A tryptophan in a loop of the target, with proline-rich loop on one side and a helix on the other, gives this binding site its character. The target is the large ribosomal subunit protein uL10 from Campylobacterota, and the binder is a three-helix miniprotein. Every effect below is a computed judgement of the interface, drawn from modelled structures and never tested at the bench.

Target sequence: MTKNEKNEIIVELSKEFENSNAIVVADYKGTTHKQLEELRTMAKQNEVTVRVAKNSLVNLALEKAKLEKLELIQTNIFLWSEDQISACKVADKFSTEYKDSFFIKTGTIEKKTASLETIEAFAKLPSRDELLGMLAATWMAPLTNWTIGLDALRKSKEESA
Starting binder: DDEREMRRMMREAQQILERNPDARRFLRRTVPRLISELQRAALERGITSDDPEAIRRMLRQLARRIIREILRFARRQ

The predicted pose of the binder on its target:
Amino acid sequence: MTKNEKNEIIVELSKEFENSNAIVVADYKGTTHKQLEELRTMAKQNEVTVRVAKNSLVNLALEKAKLEKLELIQTNIFLWSEDQISACKVADKFSTEYKDSFFIKTGTIEKKTASLETIEAFAKLPSRDELLGMLAATWMAPLTNWTIGLDALRKSKEESA
Amino acid sequence: DDEREMRRMMREAQQILERNPDARRFLRRTVPRLISELQRAALERGITSDDPEAIRRMLRQLARRIIREILRFARRQ
């Protein structure tokens, strides 16, 4: 592996980590290829990036992104998301489904090192996109009923009859 | 009552957002922070998505906070 190839990975990861508010580290050694495809599909649906990477390159990327280095041992898979919830939710859901083969270890939430317990706690909250979606649905439902021209026209026709 | 007042404030906030691009920019910057603060407060209280009543309270709080921030922004101009 060339110095240029390693540096390109570090720069790429660092750029991603700078924009991330959740980075989750997991042991995936016992997972099958099919299970990892399920993880990648779930992650994509939730705007979570998933990548297997060398611990030394990840720590260099964290340092370059001005984040705390993590104590990384053995082989790891990394999940990250722009918000502080989505990566935690995907990792927690997958860990619960495949508890004998996939284990959350540590991570970074809001630019600070996070324990397993903290990651699990964030996984139980609604994400930013979920809250915005729920708010938009709640916020707009009464107004949609008031302002839709078809509903007003329907009411007018009923009264005229 | 509180529900009628909230609807009035919501309509006023919507009008501000429709007419004021600075208010829209302010909202884009402010809402992520408000959500982050609410999520952290929920975490401290042990609130989870398994508790629909707590989630509904969270959403009401967020909506009220957003509306008040928009109205406060408009009054400062």

That tryptophan is Trp139. Around it lie the target's Met140, Pro142, Leu143 and Trp146; further along, Leu131 and Leu135 form a greasy strip, and Gln84, Glu110 and Lys124 add polar spots. Each mutant is compared with the working design, the best so far.

The first mutant is M10E/L27F. On the binder's first helix, Met10 packs on the target's Trp139 and Leu143; on the second, Leu27 has no steady contact. Does the pair help?

Prediction: the mutant comes out ahead, and both changes are kept. Glu10 now rests on Pro142, and Phe27 reaches Trp146. An aromatic ring meeting a tryptophan is a plausible source of the gain, though the two changes are not separated.

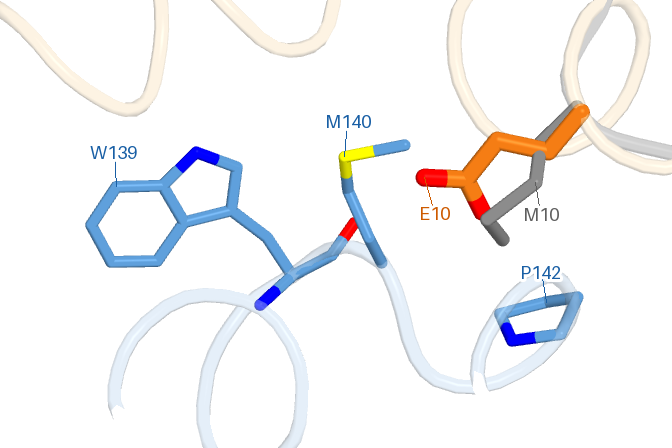
M10E, with the old side chain in gray, the new one in orange and the target's Trp139, Met140 and Pro142 in blue. Each close-up shows one of several predicted models, with close polar atoms joined by dashes; the text goes by what most predictions agree on, which may be fewer bonds.

Next comes P32L/A63K. Pro32, on helix 2, packs on the target's Arg128, and Ala63, on helix 3, packs on Met140. What do a larger greasy side chain and a long charged one do here?

Prediction: the mutant is expected to be a stronger binder, and it becomes the working design. Leu32 stays on Arg128, while Lys63 hydrogen-bonds to the backbone of Thr138 and lies against Thr138 and Trp139. Lysine's length and polarity probably suit this edge, but the credit may be shared.

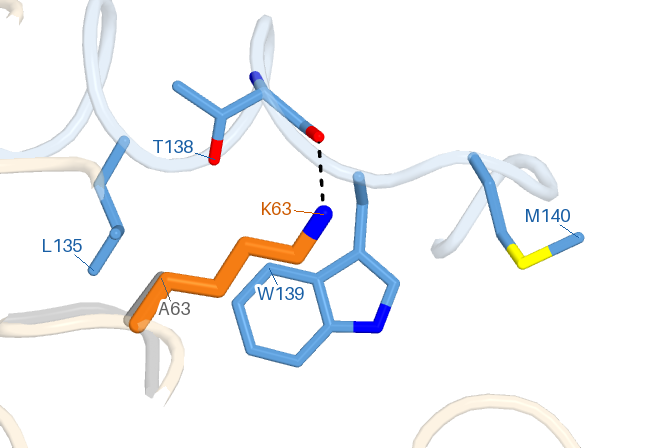
A63K beside the target's Leu135, Thr138, Trp139 and Met140.

Consider D2E/A42L. Asp2 touches nothing steadily, and Ala42, on helix 2, only grazes the target's Leu125. Is extra bulk at 42 worth having?

Prediction: the mutant is predicted to be harmless, about level with the working design, which stays as it is. Leu42 packs on Pro126, but Leu62 loses Leu135 elsewhere, so the new contact may simply be offset. Glu2 still touches nothing.

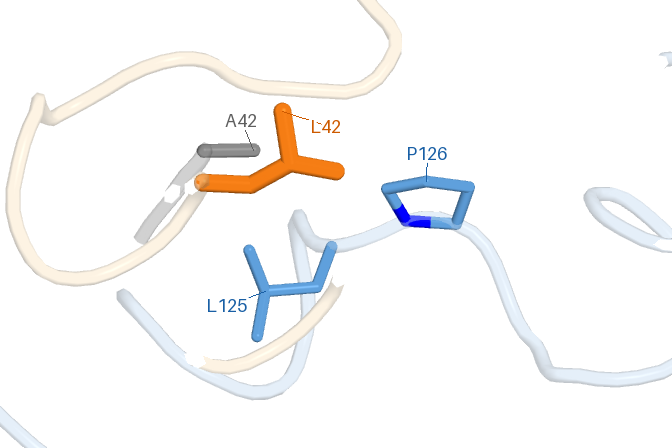
A42L near the target's Leu125 and Pro126.

Now E10D/R28Y/A42L. Glu10 packs on Trp139 and Met140 and hydrogen-bonds to both, while Arg28 grazes Thr147 and Ala42 grazes Leu125. Can a shorter acid, an aromatic and a leucine improve matters together?

Prediction: no real change, so none is adopted. Asp10 keeps only its hydrogen bond to Trp139, Tyr28 packs on Gly149 and Leu42 on Pro126. The shorter acid probably reaches less of the target, which could cancel what the other two add.

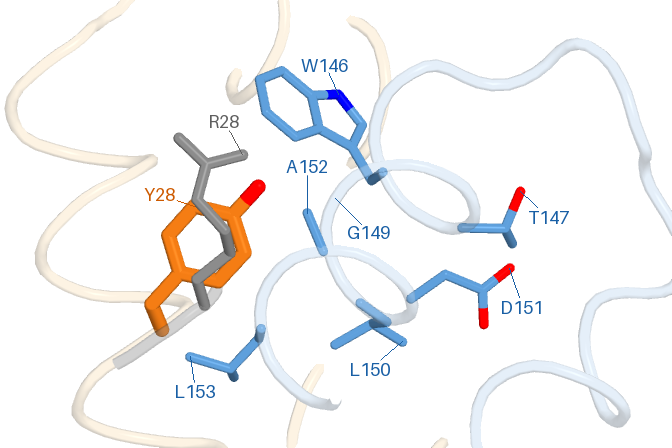
R28Y near the target's Trp146, Gly149, Ala152 and Leu153.

In L43T/L59F, two buried leucines change. Leu43 packs on the target's Ala121, Phe122 and Leu125; Leu59, on helix 3, packs on Leu131, Met134 and Leu135. Will a small polar residue and a bulky ring serve as well?

Prediction: the mutant is predicted to destabilize the complex, by a large margin, and is set aside. The model settles on no trustworthy arrangement, so there are no new contacts to read. Threonine's polarity and phenylalanine's size are both suspects, and neither can be singled out.

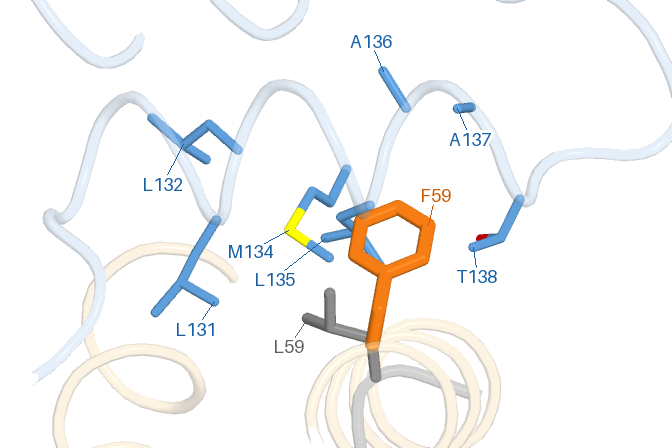
L59F laid onto the earlier pose, with the target's Leu131, Met134, Leu135 and Thr138.

The mutant A42V/S49F/L59F again places phenylalanine at 59, where leucine packs on Leu131, Met134 and Leu135. Ala42 grazes Leu125, and Ser49, in a loop, hydrogen-bonds to Lys124 through both backbone and side chain. How does the trio fare?

Prediction: it comes out far behind, and the working design stands. Once more the binder's placement is too uncertain to interpret. Phe59 is common to both such failures, but Phe49 also replaces a small polar residue with a large greasy one.

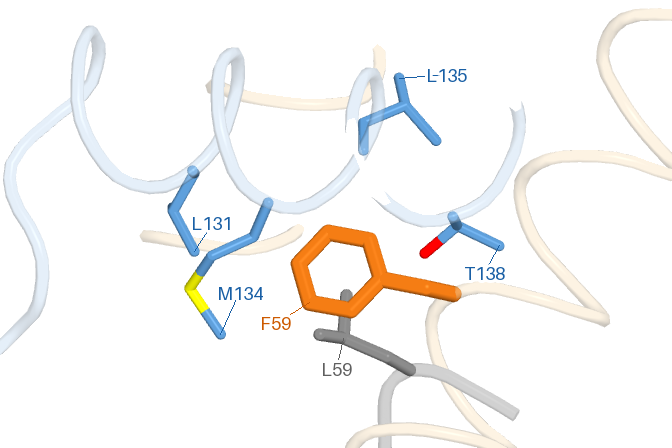
L59F near the target's Leu131, Met134, Leu135 and Thr138.

Try K63Y/I66A. Lys63 holds the backbone of Thr138 and packs on Thr138 and Trp139; Ile66, one turn along, grazes Leu135 and Trp139. Is a tyrosine worth the lysine?

Prediction: the two come out level, and nothing is carried forward. Tyr63 packs on Trp139, Leu143 and Trp146, while Ala66 has no steady contact and Glu10 loses its hold on Met140. The aromatic contacts may roughly pay for what is lost.

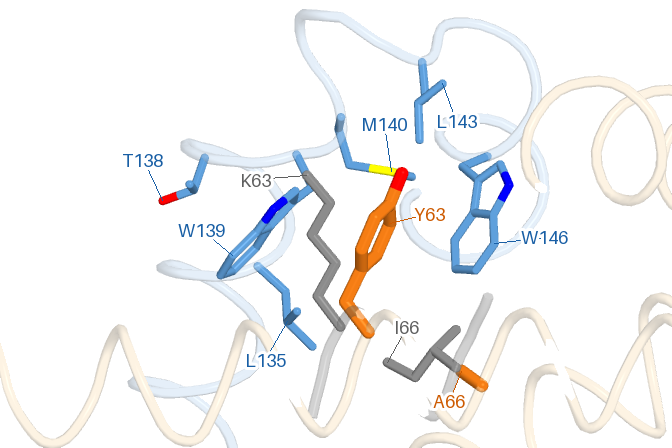
K63Y and I66A near the target's Leu135, Trp139, Leu143 and Trp146.

R28Y returns in R28Y/I47E/P52Q. Arg28 grazes the target's Thr147, Ile47 grazes Leu125, and Pro52 grazes Met134. What happens when charge and polarity enter at the last two?

Prediction: the mutant is predicted to bind much more weakly, and is dropped. Tyr28 packs on Gly149 as before, Glu47 still grazes Leu125, Gln52 touches nothing steadily, and the whole pose shifts. Since R28Y sat in a level mutant earlier, suspicion falls on the other two; a charge beside a leucine is a likely irritant.

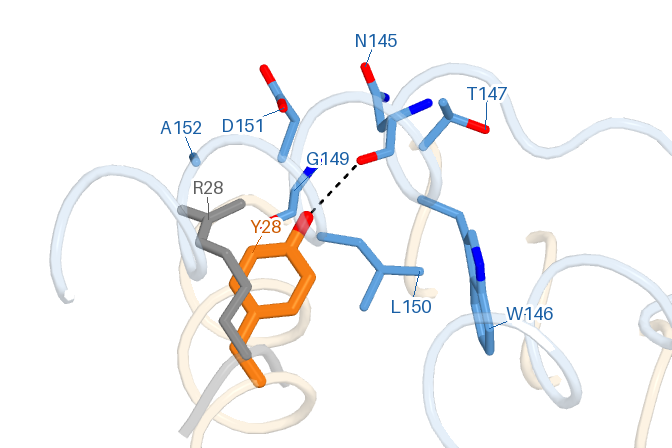
R28Y near the target's Trp146, Thr147, Gly149 and Ala152.

What of Q39W/A41E/S49A? Gln39 packs on the target's Ile85 and Leu131 and hydrogen-bonds to the backbone of Pro126. Ala41 touches nothing steadily, and Ser49 has its two kinds of hydrogen bond to Lys124.

Prediction: the mutant is predicted to stabilize the complex, and all three changes join the working design. Trp39 keeps the Pro126 bond and spreads over Gln84, Ile85, Leu125, Arg128 and Leu131. Ala49 keeps the backbone bond and packs on Pro126; Glu41 touches nothing. Tryptophan's large surface is the likeliest contributor, though not isolated here.

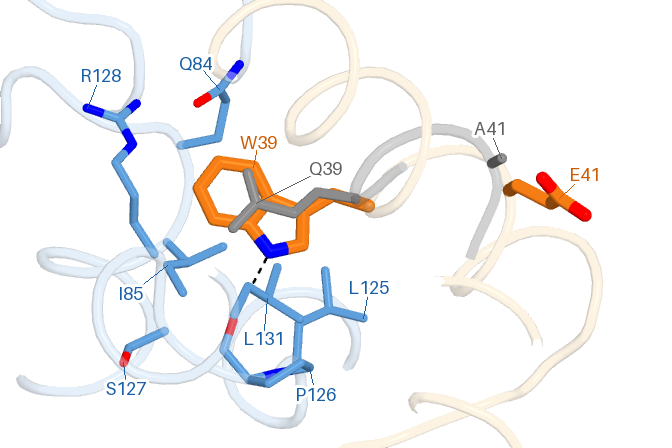
Q39W and A41E near the target's Gln84, Ile85, Leu125, Arg128 and Leu131.

Q14I/L59F puts isoleucine on helix 1, where Gln14 grazes Trp139, Ala141, Pro142 and Asn145, and phenylalanine at 59, where leucine packs on Leu131 and Met134. Does the ring fare better in this background?

Prediction: it is predicted to be harmful, strongly so, and is not kept. Ile14 packs on Trp139 and Phe59 on Met134, Leu135 and Thr138, yet the pose shifts. The ring may be too large for its place, though Ile14 shares the blame.

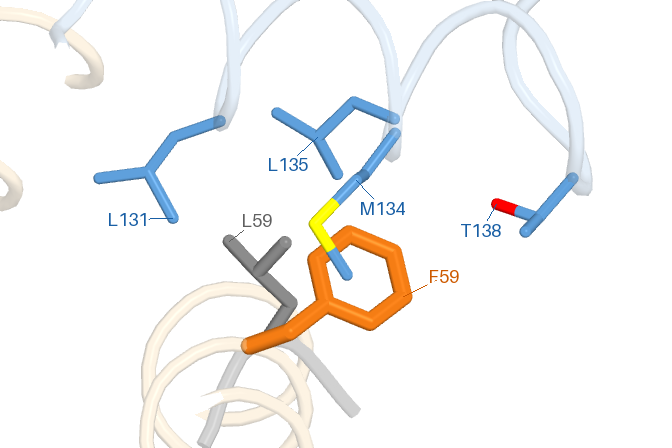
L59F near the target's Leu131, Met134, Leu135 and Thr138.

In Q14V/R40L, Gln14 again grazes the Trp139 region, and Arg40, on helix 2, forms a salt bridge with the target's Glu110. Can greasy contact replace charge?

Prediction: the mutant comes out behind, and the working design is unchanged. Val14 packs on Leu143 and Leu40 leans on Glu110, but an uncharged leucine cannot form a salt bridge, which probably costs more than the packing returns.

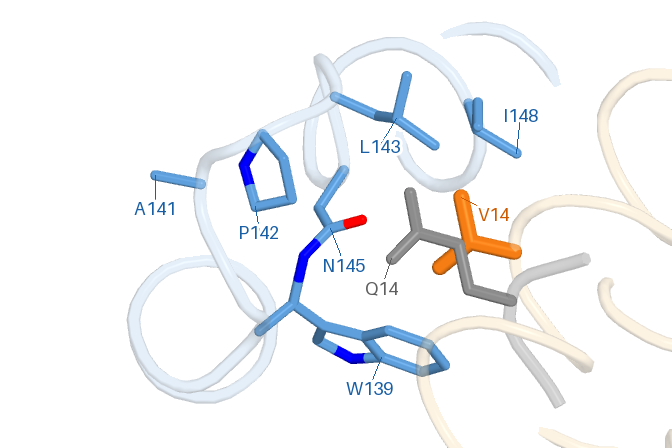
Q14V near the target's Trp139, Pro142, Leu143 and Asn145.

S36A/W39Q tests two neighbors on helix 2. Ser36 hydrogen-bonds to Gln84; Trp39 covers Gln84, Ile85, Leu125, Arg128 and Leu131 and bonds to the Pro126 backbone. Are both needed?

Prediction: the mutant is predicted to bind more weakly, so both residues stay. Ala36 touches nothing steadily, and Gln39 keeps the Pro126 bond but packs only on Ile85 and Leu131. Lost aromatic surface and a lost hydrogen bond both fit the result.

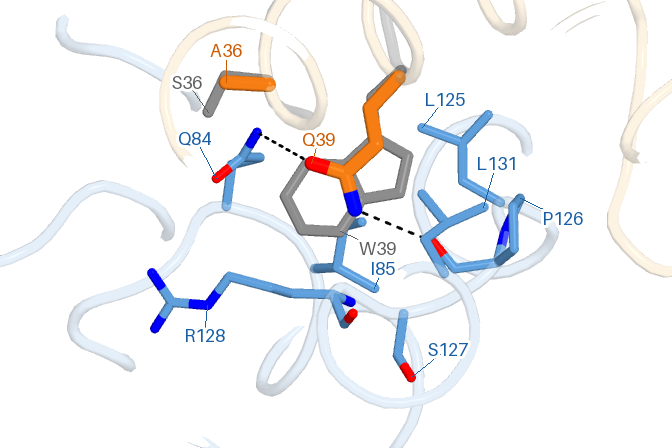
W39Q and S36A near the target's Gln84, Ile85, Leu125, Arg128 and Leu131.

Take L32Y/I67V. Leu32 packs on the target's Arg128 and Leu153, and Ile67, late in helix 3, packs on Trp139. Do these places tolerate a change of shape?

Prediction: they appear to, for the mutant is about even with the working design, which remains. Tyr32 keeps Arg128 but not Leu153, and Val67 still packs on Trp139. Both new side chains can still offer nonpolar surface, which may be enough.

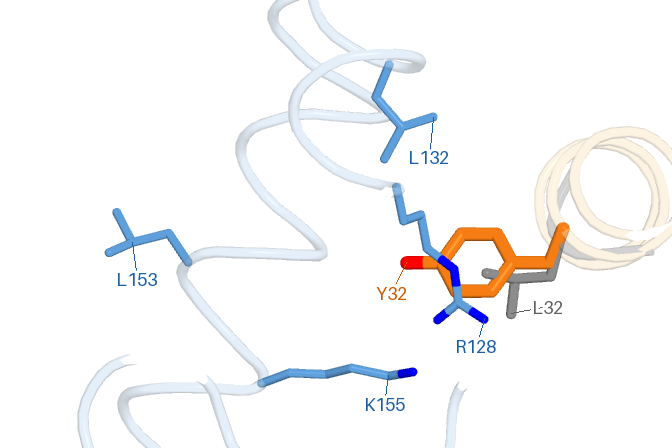
L32Y near the target's Arg128, Leu132, Leu153 and Lys155.

I47V/R56Y alters two residues at the margin: Ile47 grazes Leu125, and Arg56, on helix 3, grazes Met134. Would a tyrosine at 56 earn its place?

Prediction: the mutant is expected to be a weaker binder, and is left out. Tyr56 actually packs on Met134 and Thr138, while Val47 grazes Leu125 as before. The contacts do not explain the loss.

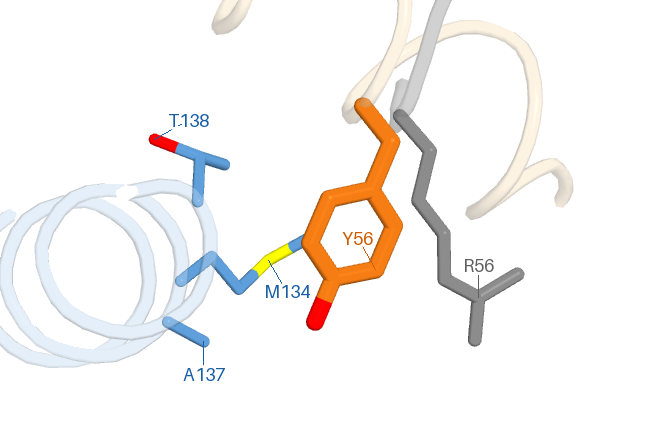
R56Y near the target's Met134, Ala137 and Thr138.

With E10D/E18F/I55V, Glu10 packs on Trp139 and Met140 and bonds to the Met140 backbone; Glu18 hydrogen-bonds to Asn145; Ile55 packs on Pro126 and Met134. Which of these can be spared?

Prediction: not all three together, since the mutant comes out behind and is rejected. Asp10 bonds to Trp139 only, Phe18 touches nothing steadily, and Val55 keeps both partners. Phenylalanine's side chain cannot hydrogen-bond to Asn145, a likely part of the cost.

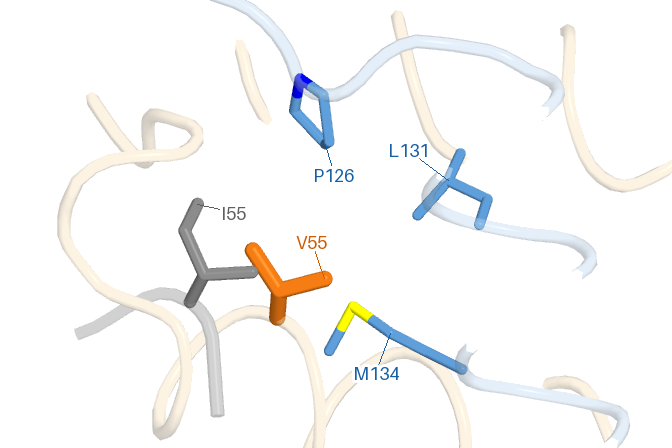
I55V near the target's Pro126, Leu131 and Met134.

L38M/I66E works on the greasy strip: Leu38 packs on the target's Leu131, and Ile66 on Leu135. Can either position take the new side chain?

Prediction: the pair is predicted to destabilize the complex severely, and neither change is taken up. Met38 still packs on Leu131, but Glu66 has no steady contact. A charge facing leucine is the likelier problem, especially as alanine at 66 was part of a level mutant.

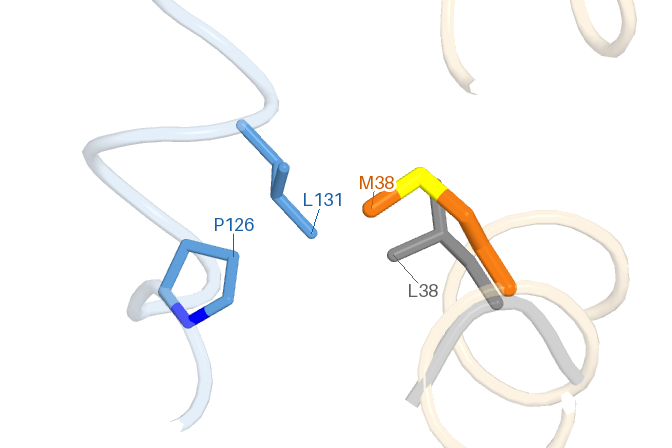
L38M near the target's Pro126 and Leu131.

L43I/I67Y makes a subtle swap and a bolder one. Leu43 packs on Ala121, Phe122 and Leu125, and Ile67 on Trp139. Does tyrosine suit the tryptophan?

Prediction: the mutant is predicted to be harmful, and the working design holds. Ile43 keeps all three partners; Tyr67 hydrogen-bonds to Trp139, but Glu10 loses its packing there and Lys63 its bond to Thr138. The bulkier tyrosine may disturb its neighbors.

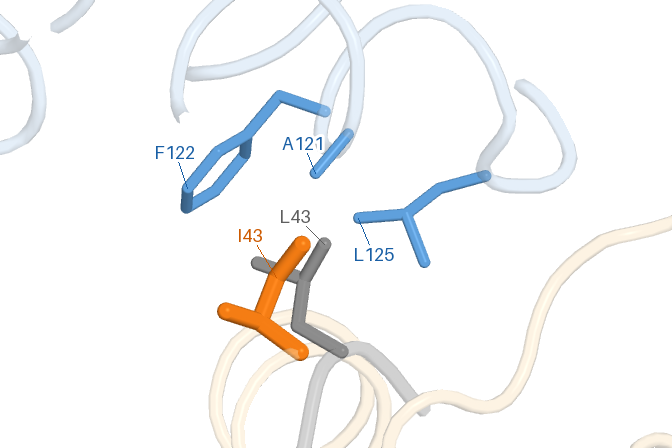
L43I near the target's Ala121, Phe122 and Leu125.

Finally, F27V/R40I. Phe27 packs on the target's Trp146 and Leu150, and Arg40 holds Glu110 in a salt bridge. Can smaller, uncharged side chains stand in?

Prediction: the mutant is predicted to bind far more weakly, and neither change is kept. Val27 packs on Leu143 instead, and Ile40 on Phe122. Losing both the ring and the charge plausibly hurts, in unknown proportion.

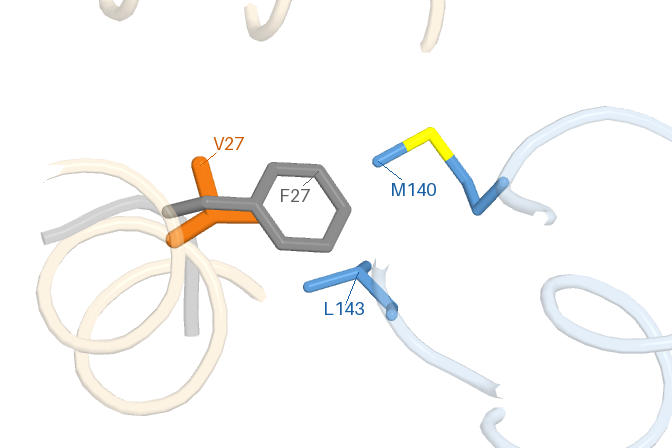
F27V, with the old binder laid onto the new pose, near the target's Met140 and Leu143.

The best design is therefore the one carrying M10E, L27F, P32L, Q39W, A41E, S49A and A63K, and it is predicted to be a far stronger binder than the start.

Final binder: DDEREMRRMEREAQQILERNPDARRFFRRTVLRLISELWREALERGITADDPEAIRRMLRQLKRRIIREILRFARRQ

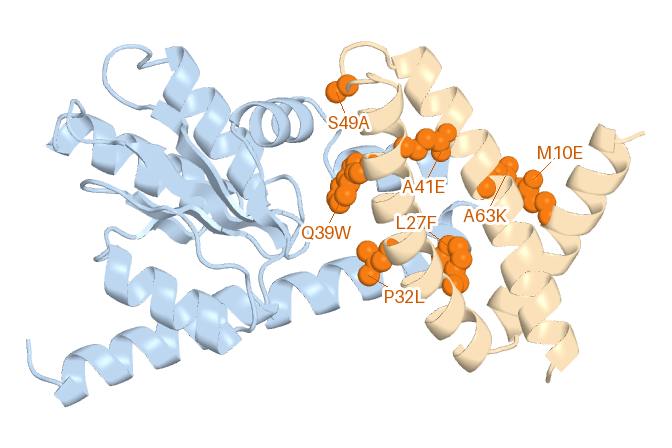
The whole final complex, target in pale blue and binder in pale orange, with side chains that differ from the start as orange spheres.

What, then, does this target want from a binder? The predictions favor aromatic rings at binder positions 27 and 39, against Trp146 and Leu150 and across Ile85 to Leu131. They favor nonpolar side chains at 32, 35, 38, 43, 55, 59, 62, 66 and 67, along the strip from Phe122 to Trp139. Arginine at 40 suits Glu110: both uncharged replacements came out behind, though always in company. Polar partners look useful at 10, 18 and 36, and at 63, where tyrosine also held level.

What should be avoided? Phenylalanine at 59 appears in three heavily losing mutants, never alone, so leucine is the safer choice. Acids at 47 and 66 look risky with leucines nearby. New contact is also no guarantee: tyrosine at 56 and greasy residues at 14 gained packing in mutants that still fell behind.